The target is a plasmid stabilization protein from unclassified Acidobacteriota.

Target sequence: MNVSEPASLELTEAVRWYEERRPGWGSRLFDSVTDALTLIEAYSEIGSVRQGPFSARQFRVRGFPYVIVYRVRSDDIYVVAVAHTSRRPGYWSHRD

Starting nanobody, numbered sequentially along the chain: EVQLVESGGGLVQAGGSLRLSCVASGIISDSNVLAWYRQPPGNERDWVATIFFRVIIYADSVKGRFTVSRDNAKNTLYLQMNSLEPEDTATYYCWDKRNGIWGQGTLVTVSS

Backbone model:
């Protein structure tokens, strides 16, 4: 599994945002994201297929308004985004 | 059974540096959530930093002074501690979320 640099930045920013507002909540978000990624690594087809110009899957982060956007590649799983659910659908579609 | 072993602790003067190591007996990879915690004498265990793939997050108290790195080929997690202060005195632990295990700890004492 590979996590893209934009997805890594999104996760880092989200963790910081929650921790600054509610101590300990950044850590809880991080745990929920990593639980989701562990499930995706074990069950690559667990996420819903998203229709669009790129074949991608989405999996909801438990307890937080985030989804994991990822692609199943021939040799690995590629995490495209850690997307807040309020953002424009497919804003990540230009990402490699 | 996977085990974690910390090393590199010791006595250092304020302003000094130490590098801690945490060696895993099993294989670790970028998908392992690995963390450093510390327990000051007589206090609760405090989170220090977490690493997962390219994502590294730090507690505000150590940001800019501490650096986490990982060498998957050696199954080792590192904590580089710079500009140490007496408040950094603690037993430092590494933690692996996947296996739910803690290391035994390594004591760091920062003297004024």

All structures and binding effects here are computed rather than measured, so they may be mistaken.

## Variant 1: F52I

What happens when F52I puts a branched aliphatic side chain in place of an aromatic ring in the binder's CDR2?

Result: The mutation is predicted to diminish binding. Neither the starting nanobody nor the variant settles into a reliable pose, so contacts cannot explain the difference. The starting design remains the parent sequence, the one on which new mutations are made.

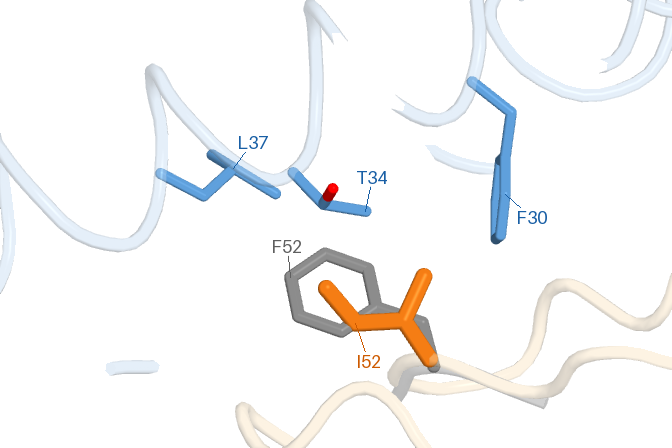
F52I is shown near target Phe30, Thr34 and Leu37, with the old side chain gray, the new one orange and target residues blue. The close-ups each come from a single predicted structure, whose polar contacts are dashed; the text follows the consensus of the predictions, so the two can differ.

## Variant 2: F52Q and F53V

How does CDR2 fare with polar glutamine and small valine replacing its adjacent phenylalanines?

Result: The modelled interface deteriorates. Placement on the target is still uncertain, so no particular contact can be blamed. Both mutations are dropped.

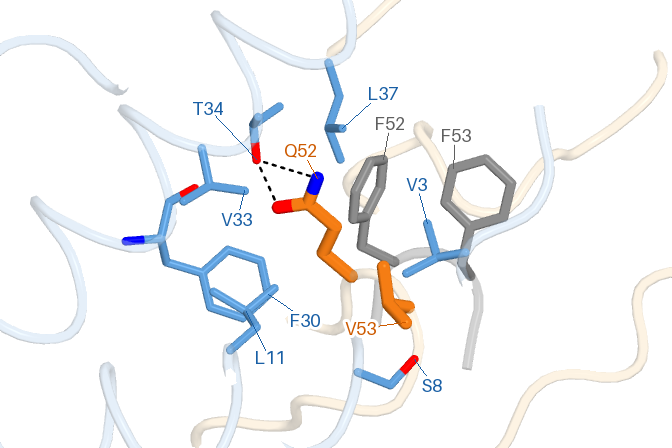
F52Q and F53V are shown with target residues including Val3, Leu11, Phe30 and Leu37.

## Variant 3: T50A

What follows from trimming the binder's Thr50, in CDR2, to alanine?

Result: T50A is predicted to boost binding greatly. The nanobody now adopts a well-defined pose, with Ala50 against target Phe30. Alanine lacks threonine's hydroxyl and branch, which may let that nonpolar ring sit closer.

In this pose the binder's Val33, Phe52, Val55 and Ile57 also surround target Phe30, while Lys97 in CDR3 pairs with target Asp31 and Asp35. This variant becomes the parent sequence.

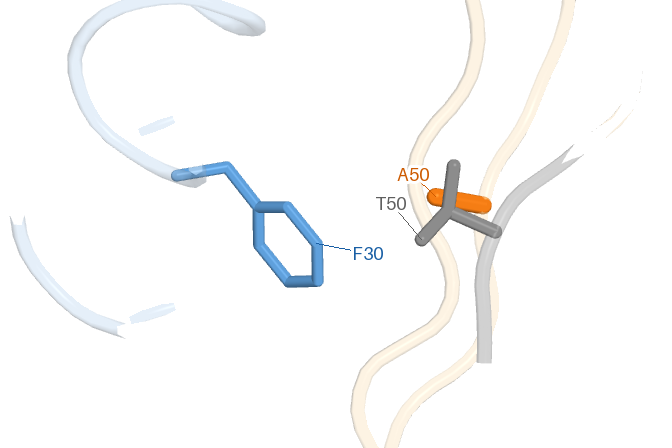
T50A is shown beside target Phe30.

## Variant 4: V33I and V55T

What is the effect of lengthening Val33 in CDR1 while giving position 55 in CDR2 a hydroxyl?

Result: The modelled interface deteriorates sharply. The binder's Ile33 meets target Phe30 and Thr34, as valine did. Thr55 keeps target Leu11 and Phe30, trades Ser8 for Val15, and hydrogen-bonds to Thr12.

The whole pose shifts, bringing binder Phe52 against target Leu11 and breaking the salt bridge from framework Lys63 to target Glu20. The larger isoleucine might push the binder out of position, but the mutations are not tested separately. Neither is kept.

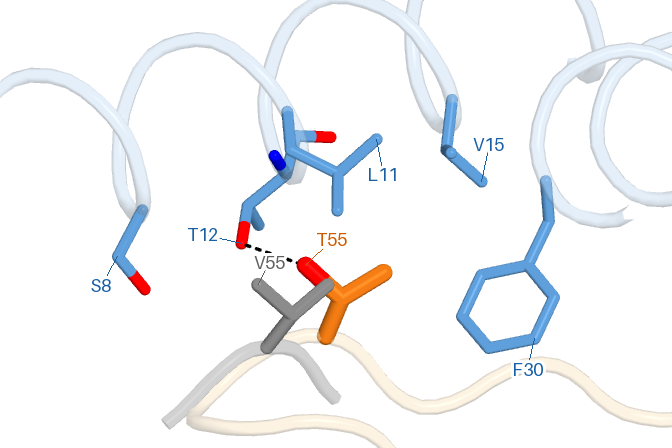
V55T is shown with target Ser8, Leu11, Thr12, Val15 and Phe30.

## Variant 5: F52W, V55G and I57E

How does CDR2 respond to a larger ring at 52, no side chain at 55 and an acid at 57?

Result: Predicted binding falls steeply, and no dependable pose remains. In the parent, Phe52 lies against target Val3, Phe30, Thr34 and Leu37, Val55 against Ser8, Leu11 and Phe30, and Ile57 against Val15 and Phe30. Adding bulk, a gap and a charge together plausibly disrupts this largely hydrophobic patch. The parent sequence stays.

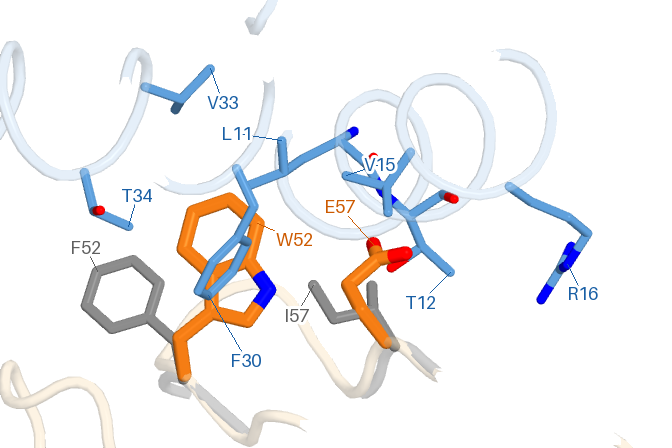
F52W and I57E are overlaid on the parent's pose, near target residues including Val15, Arg16, Phe30 and Thr34.

## Variant 6: F53H

What does a smaller, more polar ring do at position 53 of CDR2?

Result: F53H is predicted to diminish binding. The binder's Phe53 rests on Asn2 and Val3 at the target's N-terminus, whereas His53 touches Met1 and Val3. Binder Arg54 gains contact with target Ser8, but the bridge from Lys63 to target Glu20 disappears. The cost may come from this rearrangement more than from histidine's polarity itself. Phe53 is retained.

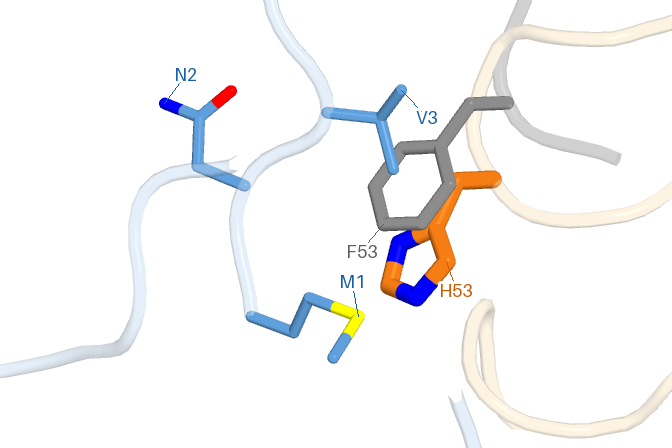
F53H is shown with target Met1, Asn2 and Val3.

## Variant 7: V55Y, I57V and K97R

What if CDR2 takes tyrosine at 55 and valine at 57, while CDR3 swaps lysine for arginine?

Result: The modelled interface deteriorates badly, leaving no trustworthy pose. Tyrosine may be too large for the space Val55 fills beside target Leu11 and Phe30, and valine shortens the reach of position 57 toward target Val15.

The parent's Lys97 forms salt bridges with target Asp31 and Asp35, and hydrogen bonds with Thr34 and the Asp31 backbone. Arginine keeps the charge but may not fit that geometry. The causes cannot be separated, and the variant is discarded.

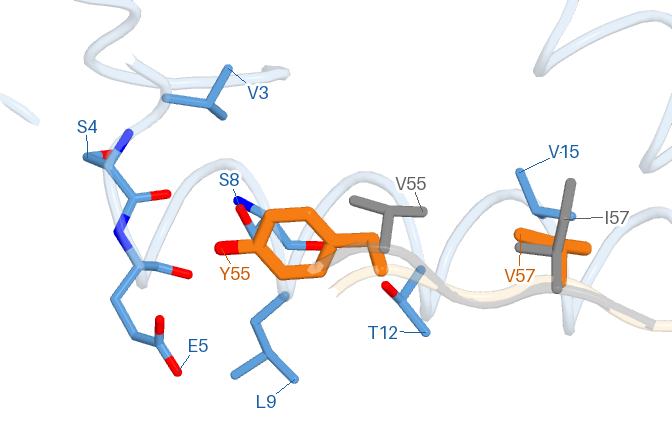
V55Y and I57V are overlaid on the parent's pose, near target residues including Glu5, Ser8, Thr12 and Val15.

## Variant 8: R98L

What comes of exchanging the charged Arg98 in CDR3 for leucine?

Result: A large drop in binding is predicted. The binder's Arg98 forms a salt bridge with target Glu41, while Leu98 finds no lasting partner. The distant bridge from binder Lys63 to target Glu20 also goes, so the penalty may reflect a wider change in fit and not simply the missing charge. Arg98 stays.

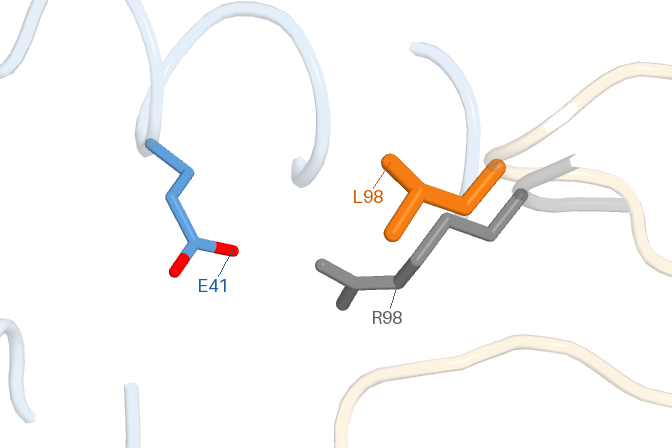
R98L is shown with target Glu41.

## Variant 9: R54S and Y58L

How do serine at 54 and leucine at 58 affect CDR2?

Result: Together they are predicted to diminish binding strongly. Arg54 lies along target Glu5 and forms a salt bridge with it, whereas Ser54 hydrogen-bonds to the backbone of target Val3. Tyr58 only grazes target Glu19, and Leu58 makes no persistent contact.

The binder also loses the contact of Phe53 with target Asn2 and the bridge from Lys63 to Glu20. Serine may be too short to cover Glu5, though Y58L could share the blame. The parent is unchanged.

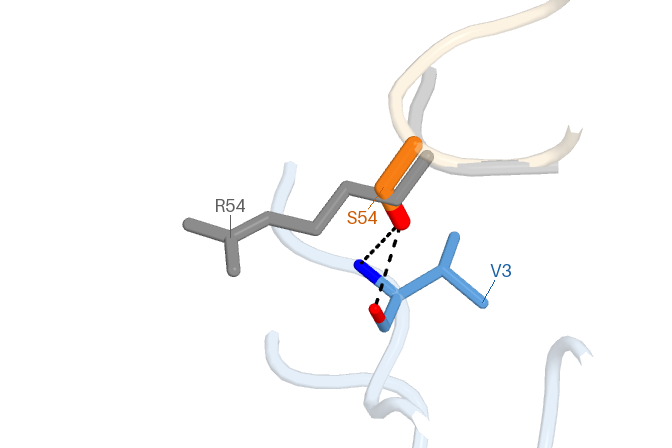
R54S is shown near target Val3, with the old binder overlaid on the new pose.

## Variant 10: V55P and Y58S

What happens when CDR2 receives proline at 55 and serine at 58?

Result: The modelled interface deteriorates severely, and the pose becomes uncertain. Proline restricts the backbone and removes an amide hydrogen, so it may distort the loop where Val55 meets target Ser8, Leu11 and Phe30. Tyr58 has little target contact to lose, although it could support the binder's own structure. Neither mutation goes forward.

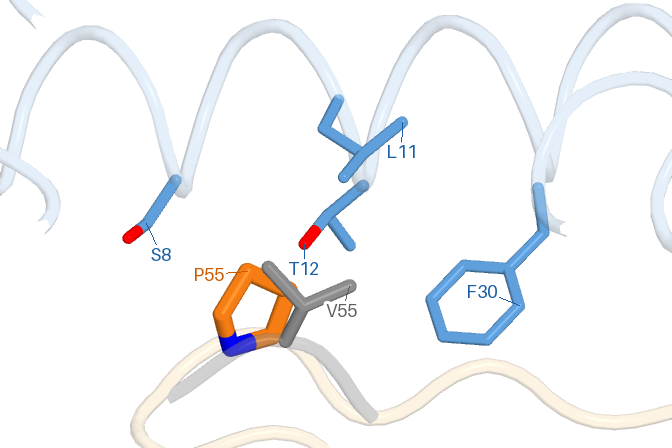
V55P is overlaid on the parent's pose beside target Ser8, Leu11, Thr12 and Phe30.

## Variant 11: F52W, V55T and I57L

How does CDR2 fare with tryptophan at 52, threonine at 55 and leucine at 57?

Result: The combination is predicted to diminish binding greatly, and no convincing pose emerges. All the replaced residues touch target Phe30 in the parent. Threonine and leucine roughly preserve size, so crowding by tryptophan is a reasonable suspicion. Variant 5 also carries F52W, but neither isolates it. The parent sequence stands.

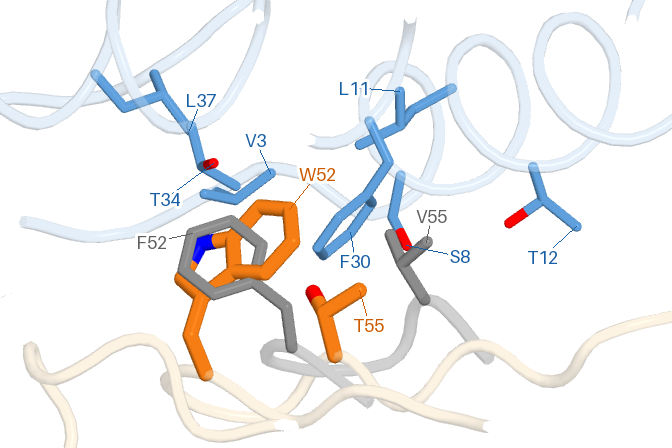
F52W and V55T are shown with target residues including Val3, Leu11, Phe30 and Leu37.

## Variant 12: S31N, V55T and I57G

What is the effect of asparagine at 31 in CDR1, combined with threonine at 55 and glycine at 57 in CDR2?

Result: The modelled interface improves. The binder's Ser31 has no stable contact, but Asn31 hydrogen-bonds to the backbone of target Met1. Thr55 keeps valine's contacts with target Leu11 and Phe30 and hydrogen-bonds to the Ser8 backbone. Gly57 gives up target Phe30 and only brushes Val15.

Elsewhere, the backbone of binder Ile56 bonds to target Thr12, while framework Trp47 and Asp60 reach target Gly26 and Glu19, respectively. Removing the side chain at 57 may let the binder settle closer. No single mutation can take the credit, and V55T also appears in two variants that fare much worse. All three mutations enter the parent sequence.

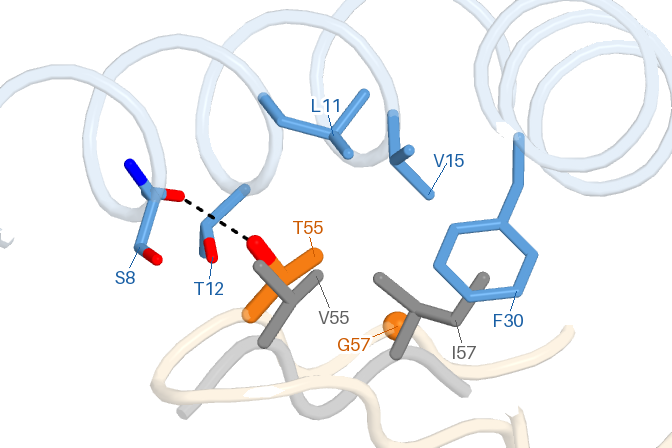
V55T and I57G are shown with target Ser8, Leu11, Thr12, Val15 and Phe30.

## Variant 13: F53Y

What does adding a hydroxyl to the ring of the binder's Phe53 do?

Result: Predicted binding drops sharply. Tyr53 leaves target Asn2 and Val3 and only skims Met1. The binder's hydrogen bonds from Asn31 to target Met1 and from Ile56 to Thr12 vanish, as does the contact of Asp60 with Glu19. The longer ring side chain seems to fit poorly here, unsettling contacts well beyond its own. The mutation is dropped.

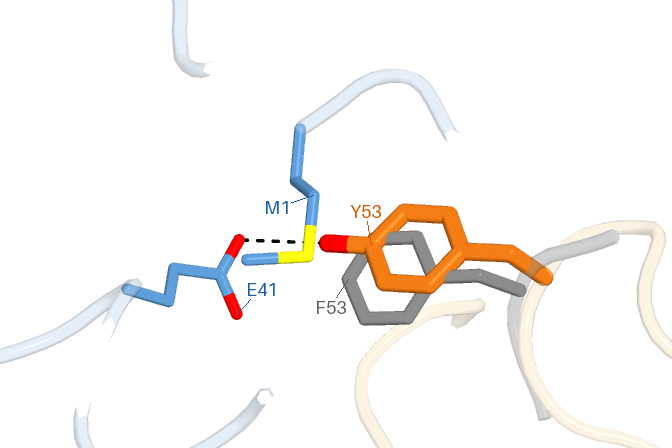
F53Y is shown with target Met1 and Glu41, with the old binder overlaid on the new pose.

## Variant 14: F53L and I56H

What follows when CDR2 loses a ring at 53 and gains one at 56?

Result: The modelled interface deteriorates greatly, with no reliable placement. Leucine may not match the flat face that Phe53 offers target Asn2 and Val3. Ile56 bonds to target Thr12 through its backbone, which histidine also has, so any harm there may come through loop shape. Neither mutation is adopted.

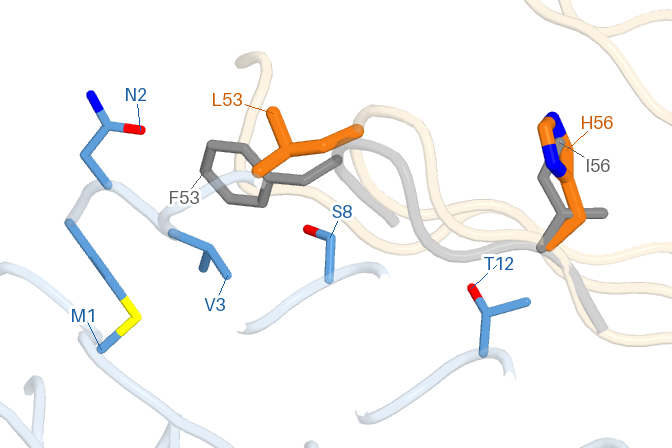
F53L and I56H are overlaid on the parent's pose near target Met1, Asn2, Val3, Ser8 and Thr12.

## Variant 15: F53H and G100K

How does histidine at 53 behave in the current parent, alongside lysine at 100 in CDR3?

Result: Predicted binding is essentially unchanged. His53 keeps phenylalanine's contacts with target Asn2 and Val3, and neither residue at 100 engages the target steadily. Binder Asn31 and Thr55 gain packing against target Met1 and Thr12, respectively, while Ile56 loses its hydrogen bond to Thr12.

The contrast with variant 6 suggests that histidine's effect depends on the surrounding sequence. The parent is kept.

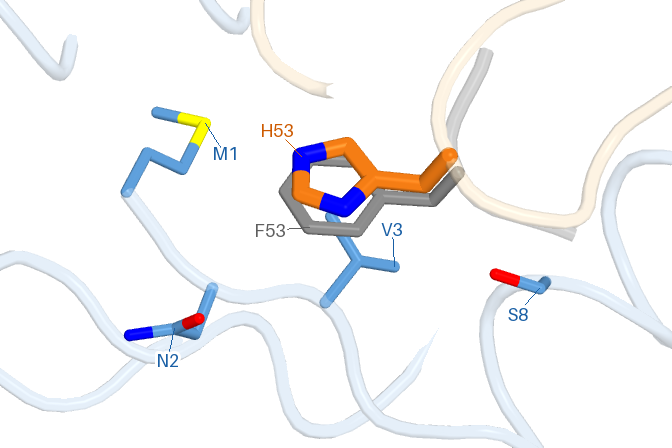
F53H is shown with target Met1, Asn2, Val3 and Ser8.

## Variant 16: R98Y

What if tyrosine replaces Arg98 in CDR3?

Result: The modelled interface holds about level. The salt bridge to target Glu41 is lost, and Tyr98 makes no regular contact in its place. That bridge therefore seems dispensable in this parent. Unlike in variant 8, no other contact is lost, although both the substitution and the parent differ. Arg98 remains.

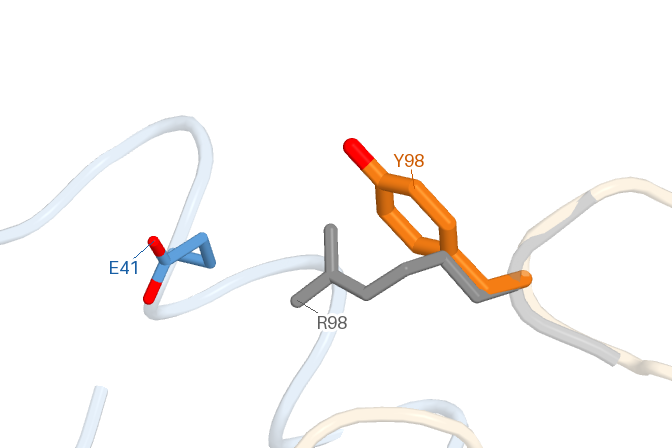
R98Y is shown with target Glu41.

## Variant 17: N31Y, R54T and I56Q

What comes of tyrosine at 31 in CDR1, with threonine at 54 and glutamine at 56 in CDR2?

Result: These mutations are predicted to diminish binding heavily, and the pose is no longer well defined. Each alters a residue in contact with the target: Asn31 bonds to the Met1 backbone, Arg54 lies against Glu5, and the Ile56 backbone bonds to Thr12. Tyrosine may be too bulky and threonine too short to preserve their contacts, but the individual effects are unknown. The variant is set aside.

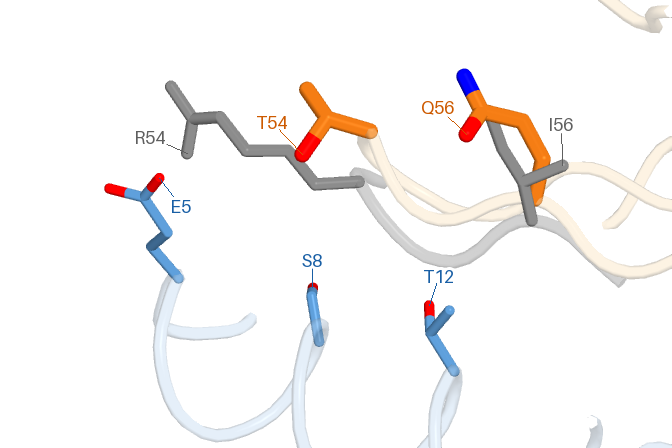
R54T and I56Q are overlaid on the parent's pose near target Glu5, Ser8 and Thr12.

## Variant 18: F52A

What happens when the binder's Phe52 is cut back to alanine?

Result: The modelled interface deteriorates drastically and loses its defined pose. A methyl group cannot span target Val3, Phe30, Thr34 and Leu37 as the ring does. Since this mutation is made alone, it gives the clearest evidence that Phe52 anchors the predicted interface. Phenylalanine stays.

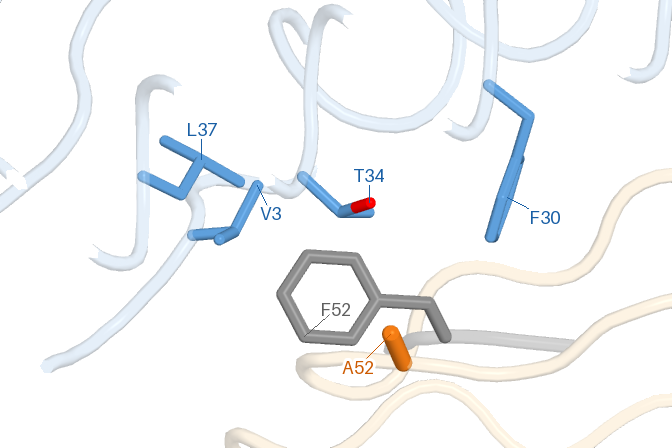
F52A is shown with target Val3, Phe30, Thr34 and Leu37.

## Variant 19: N32S and R54L

What is the effect of serine at 32 in CDR1 together with leucine at 54 in CDR2?

Result: The pair is predicted to boost binding. Neither residue at 32 has a sustained target contact. In this parent Arg54 rests against target Glu5 without a salt bridge, and Leu54 preserves that packing while its backbone gains a hydrogen bond to target Ser8.

Leucine may supply enough bulk to cover the carbon chain of Glu5, with less flexibility than arginine. N32S could also contribute indirectly. Both mutations are carried forward.

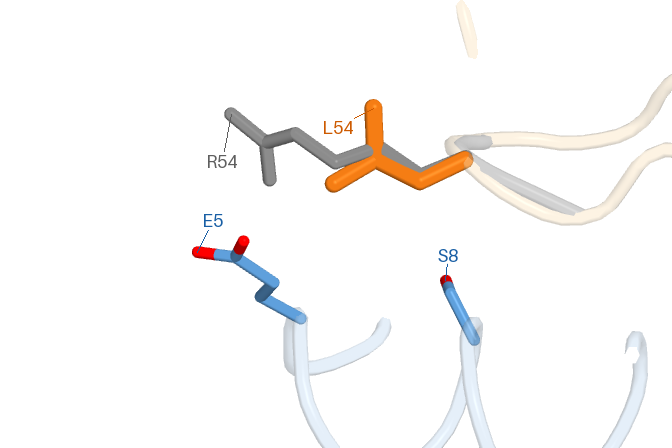
R54L is shown with target Glu5 and Ser8.

## The final design

Variant 19 is the best design overall, carrying S31N, N32S, T50A, R54L, V55T and I57G. It has a confidently modelled interface and is predicted to bind far better than the starting nanobody.

Final sequence: EVQLVESGGGLVQAGGSLRLSCVASGIISDNSVLAWYRQPPGNERDWVAAIFFLTIGYADSVKGRFTVSRDNAKNTLYLQMNSLEPEDTATYYCWDKRNGIWGQGTLVTVSS

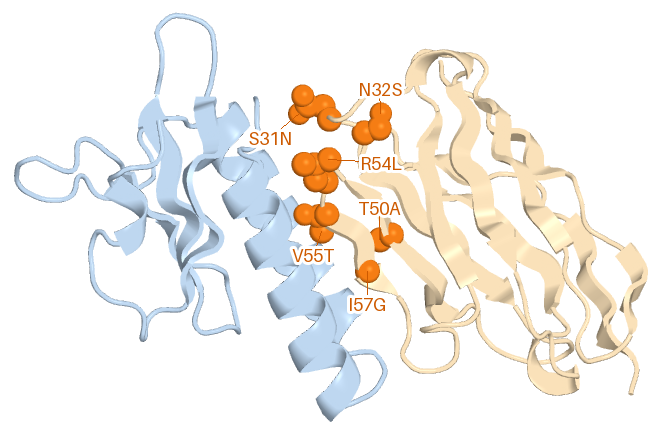
The final complex is shown with the target pale blue, the binder pale orange and side chains that differ from the start as orange spheres.

## What this target wants

The predictions favor a close, mostly nonpolar fit around the target's helical Phe30. On the binder, that means small alanine at 50, phenylalanine at 52 and valine at 33, with the strongest evidence for the first two. Threonine at 55 covers target Leu11 and Phe30 while bonding to the Ser8 backbone, and is favored in combination with Asn31 and Gly57.

Near the target's N-terminus, the models prefer phenylalanine at 53, with histidine tolerated in one setting. Asn31 bonds to target Met1, Leu54 covers Glu5, and the backbones of 54 and 56 bond to Ser8 and Thr12.

Positive side chains meet the target's acids. Lys97 engages Asp31 and Asp35, Lys63 pairs with Glu20, and Arg98 pairs with Glu41, though that last bridge can be expendable. Framework Trp47 and Asp60 extend the interface around target Glu19.

The predictions argue against enlarging position 50 back to threonine, shrinking Phe52, or using tyrosine at 53 or leucine at 98. Tryptophan at 52, glycine, proline or tyrosine at 55, and short polar residues at 54 also warrant caution, although they are tested only alongside other mutations.